# Tuning a nanobody against a PepSY-like protein

The target is a PepSY-like domain-containing protein from *Terrimonas ferruginea*.

Target sequence: MKKILLLLLLPLFLLTSCEKEKTIDADDLPASANGFVDTHFPNEGITQVTRVWDDLRISYKVYLTNGARLDFNRQGDIIEMQCHSGLPDSVFPLLVLDYVRTHYPGVFIRGWERDHEIREVKLSNGLKLEFDKHGNFLRIDD

Starting nanobody, numbered sequentially along the chain: QVQLQESGGGLVQPGGSLRLSCAASGTIVGSHIMGWYRQAPGKERELVASITSKGDIFYAESVEGRFTISRDNVKNTLYLQMNSLKPEDTAMYYCRDRKYLSWGQGTQVTVSS

Structure prediction before any mutation:
Amino acid sequence: MKKILLLLLLPLFLLTSCEKEKTIDADDLPASANGFVDTHFPNEGITQVTRVWDDLRISYKVYLTNGARLDFNRQGDIIEMQCHSGLPDSVFPLLVLDYVRTHYPGVFIRGWERDHEIREVKLSNGLKLEFDKHGNFLRIDD
Amino acid sequence: QVQLQESGGGLVQPGGSLRLSCAASGTIVGSHIMGWYRQAPGKERELVASITSKGDIFYAESVEGRFTISRDNVKNTLYLQMNSLKPEDTAMYYCRDRKYLSWGQGTQVTVSS
Repeated sequence: MKKILLLLLLPLFLLTSCEKEKTIDADDLPASANGFVDTHFPNEGITQVTRVWDDLRISYKVYLTNGARLDFNRQGDIIEMQCHSGLPDSVFPLLVLDYVRTHYPGVFIRGWERDHEIREVKLSNGLKLEFDKHGNFLRIDD
Repeated sequence: QVQLQESGGGLVQPGGSLRLSCAASGTIVGSHIMGWYRQAPGKERELVASITSKGDIFYAESVEGRFTISRDNVKNTLYLQMNSLKPEDTAMYYCRDRKYLSWGQGTQVTVSS
């Protein structure tokens, strides 16, 4: 009975995983998402685009030639960014850049994510900082 | 292999118009995301407009309503119609094919009285 149930779950999980994630052409991204890539990463190519369908929501994961990963919501708004070698200054409000440069000289930003009104910034030293949507510092988050 | 040749730049007074052309070879206009970029002296290259293979268009906020990107798939050419030009539009303008990471040589647009 356990073995039969486990085997049934494995095929169903594989089928749902394939349907929930699909490699797509970059031309199928929302125009604003392509615009974001072209604006902030003009010297990078797109290596892969994955459309993710989860809980009736569509999102997009975009992978770039420099190793960056950009996540967009259905509307093509940026929701998460990661780049081990650093994210470009153009994606941040000046207040965020000024705060990081003042308090963490020599440290760069390698991650960003949006959660409602909070913007989380991941630094190259491993610290996570929280800002509001206007770029005002709120707190350090482990 | 892929070659992009911009033309149509020049000197124009504020409020004037120009039409830029990008003749492509080694790639098919309309098959990939293509766009226009510009670079003013001492500044970084910035996106002006892009168009997907499906015809979806994105404009930078600074040019929206004044500039129009278009293409002619028969002539294999990308266009940028620039109306109501401002001194801030002065830059070298480049055509790009995103699939091949290709840039054109650029055409100079100068807006001054």

All structures and binding effects here are a model's predictions, presumably reasonable but never measured.

## Methionine in place of Arg96

Would the binder bind better or worse with methionine in place of Arg96? Far worse, according to the prediction. This CDR3 arginine forms a salt bridge with the target's Asp38 and a hydrogen bond to the backbone of its Pro42. Methionine can supply neither and apparently offers too little in exchange, leaving no reliable binding pose. The starting design remains the reference, the best design so far.

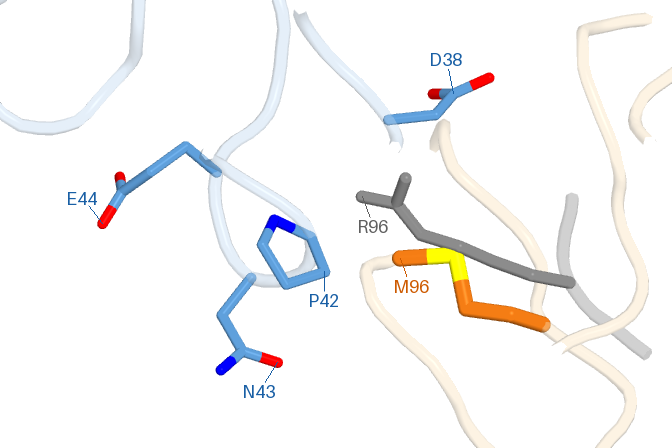
Methionine (orange) in place of Arg96 (gray), with target residues Asp38, Pro42, Asn43 and Glu44 in blue. Throughout, dashed lines are the polar contacts of just the one model drawn; the description keeps to bonds found in a majority of the models.

## Asparagine in place of Arg96

Does asparagine in place of Arg96 improve affinity? No, predicted affinity drops sharply, and the binder's placement again becomes uncertain. Asparagine can form hydrogen bonds, but it may be too short to reach the target's Asp38 and Pro42 as arginine does. The reference is unchanged.

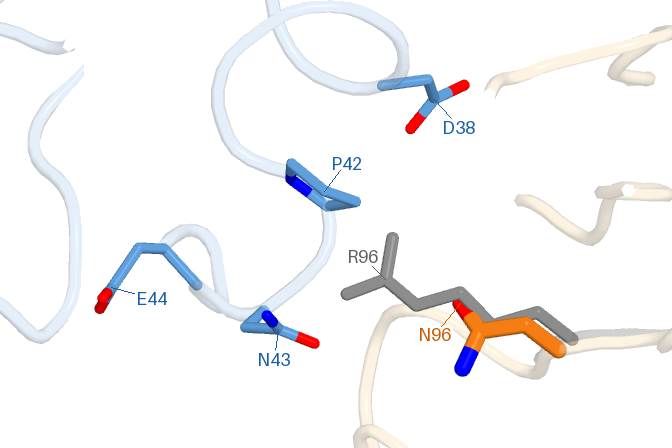
Asparagine in place of Arg96, shown with target residues Asp38, Pro42, Asn43 and Glu44.

## Tryptophan in place of Arg98

Does tryptophan in place of Arg98 reduce affinity? Yes, the computed loss is large. Arg98, also in CDR3, hydrogen-bonds to the target's Asn34, rests against Ile46 and pairs its charge with Asp38. A rigid, neutral ring probably cannot reproduce that combination, and the model finds no convincing fit for the variant. Arg98 stays.

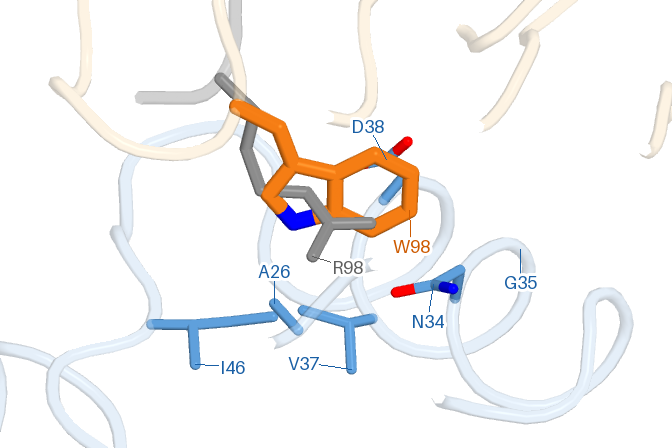
Tryptophan in place of Arg98, with target residues including Asn34, Asp38 and Ile46.

## Lysine in place of Leu101

Does the variant with lysine in place of Leu101 hold the target more tightly? Seemingly not; its modelled grip loosens greatly. The CDR3 leucine only grazes the target's Glu44 and Gly45, yet with lysine there is no dependable pose. Those faint contacts do not explain the loss, especially as a positive charge might be expected to suit Glu44. This step is discarded.

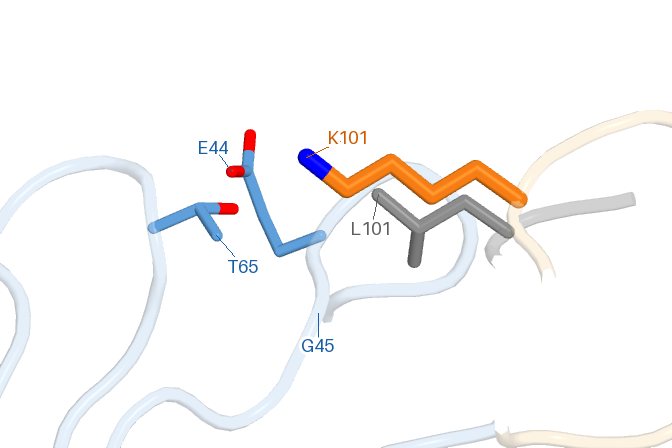
Lysine in place of Leu101, with target residues Glu44, Gly45 and Thr65.

## Methionine in place of Thr52

Should methionine in place of Thr52 go into the affinity-maturation round? Yes; it is predicted to boost binding. The CDR2 threonine hardly reaches the target's Asp27 and Asn34, whereas methionine lies against Ala31 and Asn34 on a target helix. Next door, the backbone of the binder's Ser53 gains a hydrogen bond to the target's Asp27.

The longer, flexible side chain plausibly fills space against the helix while letting its own loop settle. The Met52 design becomes the reference.

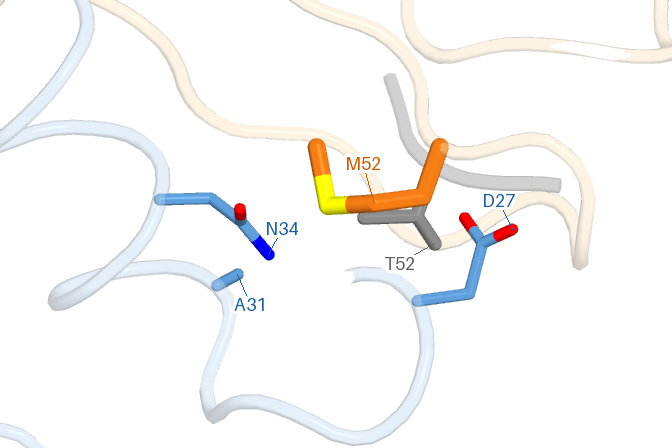
Methionine in place of Thr52, with target residues Asp27, Ala31 and Asn34.

## Valine in place of Ile57

Would binding be better or worse with valine in place of Ile57? Neither, it is expected to be similar. Both side chains merely brush the target's Ala31, so trimming a carbon from this CDR2 position probably costs little contact. With no gain, the reference keeps isoleucine.

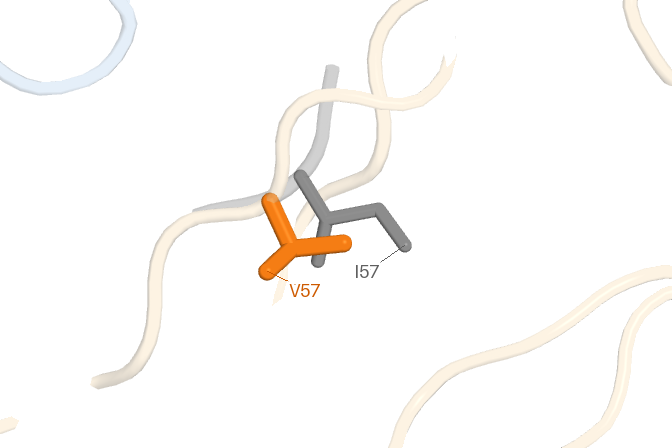
Valine in place of Ile57, with no target residue close enough to be drawn.

## Methionine in place of Leu101

Can methionine in place of Leu101 improve affinity? Yes, computed affinity improves. Where leucine only skims the target's Glu44 and Gly45, methionine nestles against the loop stretch of Asn43, Glu44 and Gly45. Its unbranched chain may follow this surface more easily than leucine's forked one. Met101 joins Met52 in the reference.

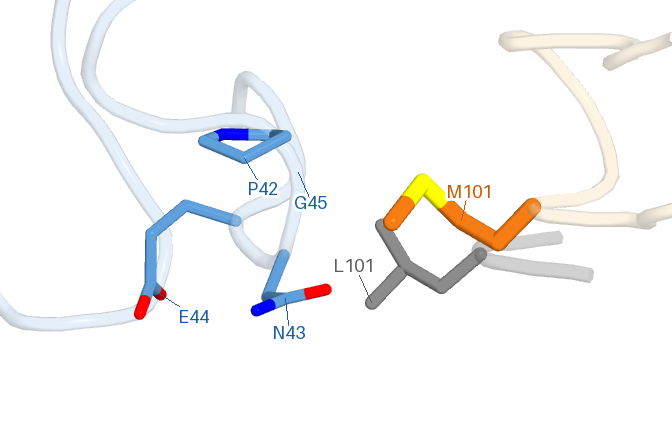
Methionine in place of Leu101, with target residues Pro42, Asn43, Glu44 and Gly45.

## Lysine in place of Arg98

Does lysine in place of Arg98 reduce affinity? Yes, the prediction is a steep reduction, with no well-defined complex. Lysine keeps the positive charge but lacks arginine's flat guanidinium group, which donates hydrogen bonds in several directions. That geometry may be what lets Arg98 engage the target's Asn34 and Asp38 together. The reference retains arginine.

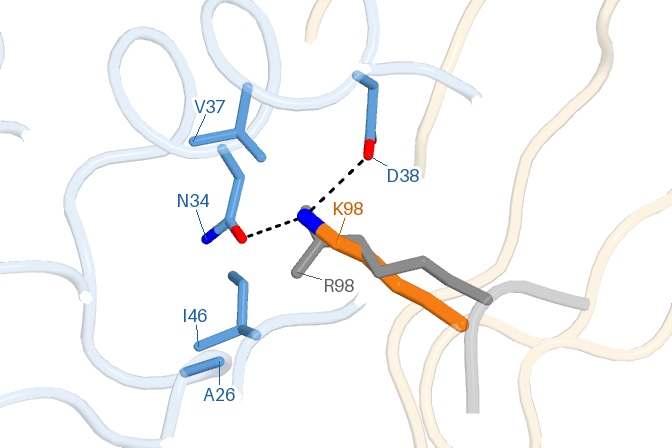
Lysine in place of Arg98, with target residues including Asn34, Asp38 and Ile46.

## Histidine in place of Met52

Does the binder hold on more tightly with histidine in place of Met52? Seemingly not; its predicted grip is far looser. Histidine keeps the packing against the target's Ala31 and Asn34 and even adds a hydrogen bond to Asn34. However, the binder's Ser53 loses its backbone hydrogen bond to the target's Asp27.

The stiffer ring may nudge CDR2 out of position, and stripping water from a polar side chain can cost more than a new bond repays. Met52 stays.

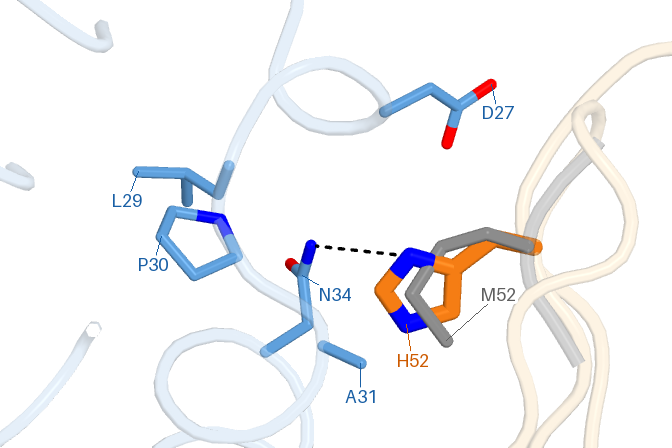
Histidine in place of Met52, with target residues including Asp27, Ala31 and Asn34.

## Glutamate in place of Arg98

Does glutamate in place of Arg98 belong in the maturation round? No; in the model it badly undermines binding, and no trustworthy pose emerges. Arginine's salt bridge partner on the target is Asp38, so this substitution would bring negative charges together. Repulsion likely compounds the loss of arginine's reach toward the target's Asn34 and Ile46. The reference stands.

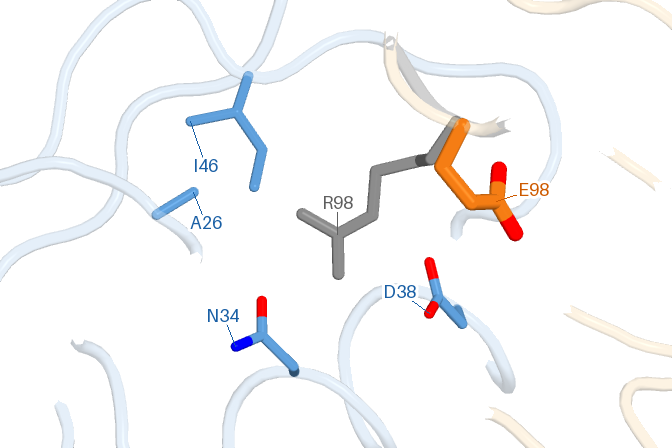
Glutamate in place of Arg98, laid onto the earlier design's pose, with target residues Ala26, Asn34, Asp38 and Ile46.

## Lysine in place of Met101

Would the binder do better or worse with lysine in place of Met101? Neither, predicted binding is about the same. Lysine gives up methionine's packing on the target loop and makes no lasting contact of its own. Elsewhere, the binder's Leu47 and Arg98 gain packing against the target's Gly35 and Asn34 respectively, while Arg96 loses its salt bridge to the target's Asp38.

These shifts may offset each other. Lysine at this position fares far worse in the starting design, which lacks Met52, so its effect appears to depend on the rest of the binder. The reference keeps Met101.

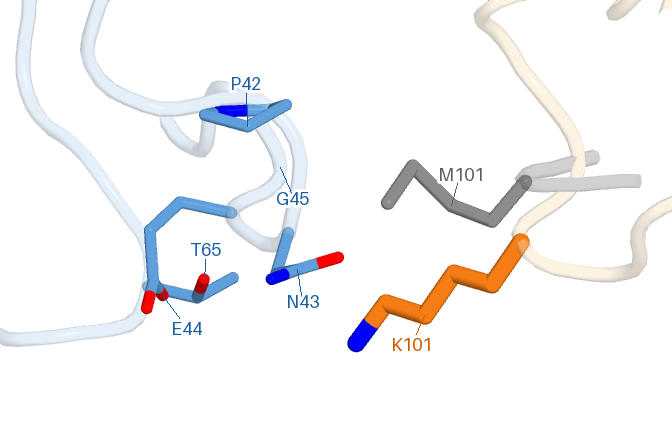
Lysine in place of Met101, with target residues including Asn43, Glu44 and Gly45.

## Threonine in place of Met52

Does restoring threonine in place of Met52 improve affinity? No, modelled affinity drops. Threonine and its neighbor Ser53 now lean on the target's Asp27, but methionine's packing against Ala31 and Asn34 is gone, as is the Ser53 backbone hydrogen bond. The binder's Met101 also loses its packing against the target's Asn43, suggesting that position 52 affects how the whole nanobody sits. Met52 is retained.

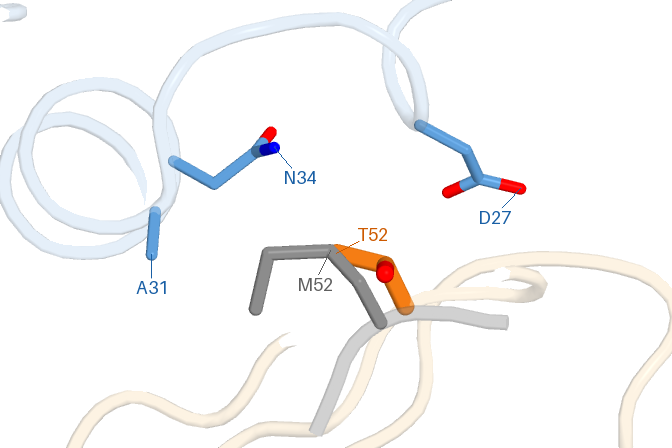
Threonine in place of Met52, with target residues Asp27, Ala31 and Asn34.

## Tryptophan in place of Ser50

Does tryptophan in place of Ser50 lower affinity? Yes, it is predicted to lower it greatly. This small CDR2 residue makes only glancing contact with the target's Asp38, but light contact need not mean spare room. Tryptophan probably crowds the target helix or nearby binder side chains, and the model cannot place the variant with confidence. Ser50 stays.

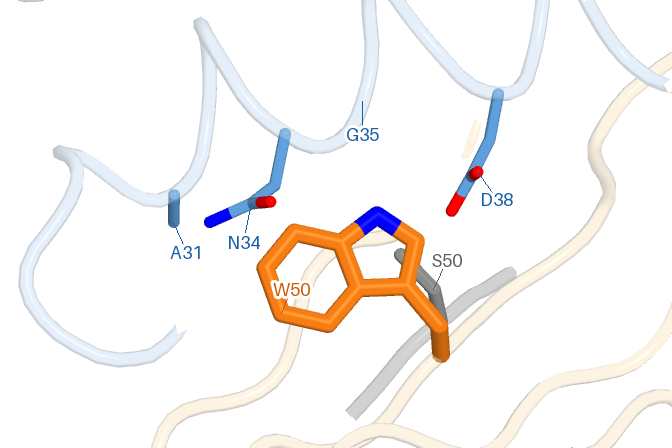
Tryptophan in place of Ser50, with target residues Ala31, Asn34, Gly35 and Asp38.

## Tryptophan in place of Arg96

Does the variant with tryptophan in place of Arg96 hold the target more tightly? Seemingly yes, the prediction says. Arginine's salt bridge to the target's Asp38 and its hydrogen bond to the Pro42 backbone give way to packing against Asp38. The binder's framework residue Leu47 also gains contact with the target's Gly35.

A broad ring may supply enough surface to repay the lost polar bonds, where methionine and asparagine apparently do not, and Arg98 still provides Asp38 with a charged partner. Those earlier substitutions lack Met52 and Met101, though, so context may also matter. Trp96 enters the reference.

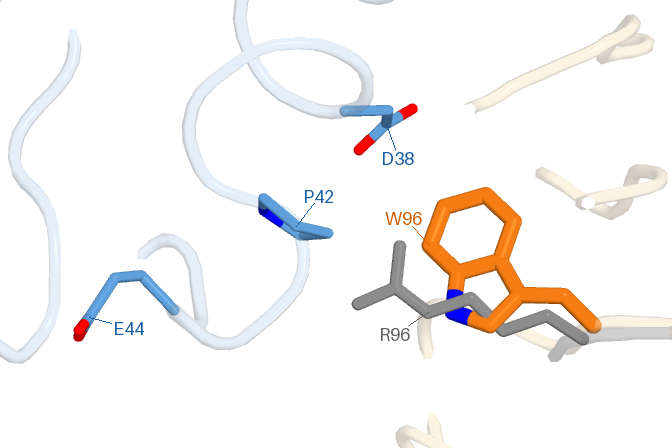
Tryptophan in place of Arg96, with target residues Asp38, Pro42 and Glu44.

## Threonine in place of Ile57

Should threonine in place of Ile57 go into the maturation round? It is optional; computed binding seems unaffected. Like isoleucine, threonine scarcely meets the target's Ala31. The binder's Leu47 and Phe58 lose packing against the target's Gly35 and Ala31 respectively, apparently at little cost. The reference keeps Ile57.

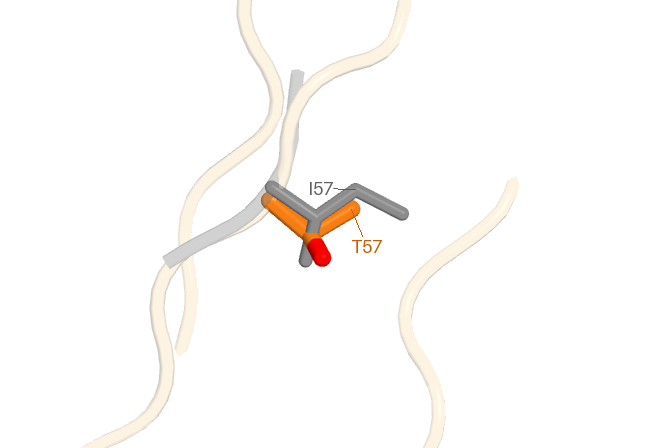
Threonine in place of Ile57, with no target residue near enough to be shown.

## What this target wants from a binder

The best design carries methionine in place of Thr52, tryptophan in place of Arg96 and methionine in place of Leu101. It is predicted to bind far better than the starting nanobody.

Final sequence: QVQLQESGGGLVQPGGSLRLSCAASGTIVGSHIMGWYRQAPGKERELVASIMSKGDIFYAESVEGRFTISRDNVKNTLYLQMNSLKPEDTAMYYCWDRKYMSWGQGTQVTVSS

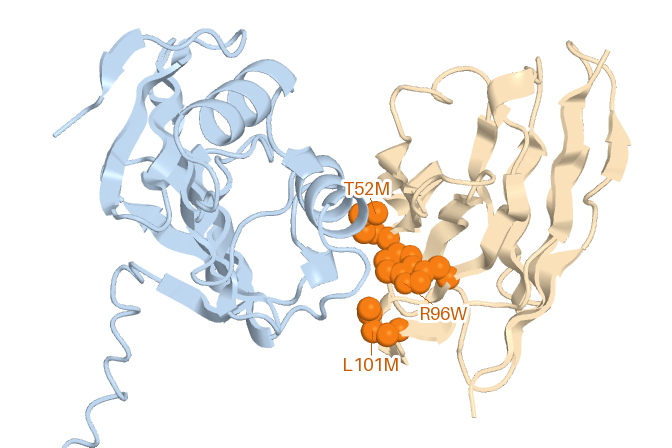
The whole final complex, with the target pale blue, the binder pale orange and the side chains that differ from the start as orange spheres.

The predictions favor a binder that covers the target's helical surface and pairs with its acidic residues. Arg98 appears central, engaging the target's Asn34 and Asp38, while Ser53 hydrogen-bonds to the target's Asp27 and Lys54 forms a salt bridge with its Asp28. The binder's Ile33, Tyr37, Leu47 and Phe58 supply surrounding contacts, although no step tests them, Ser53 or Lys54.

The predicted gains come with added packing: flexible methionine at 52 against the target's Ala31 and Asn34, broad tryptophan at 96 against Asp38, and methionine at 101 along the Asn43 loop. Binder position 57 accepts isoleucine, valine or threonine about equally.

The predictions argue against lysine, glutamate or tryptophan at binder position 98, histidine or threonine at 52, and a bulky ring at 50. Methionine and asparagine at 96 are strongly disfavored in the starting design, and lysine at 101 is tolerated only in the design that already has Met52.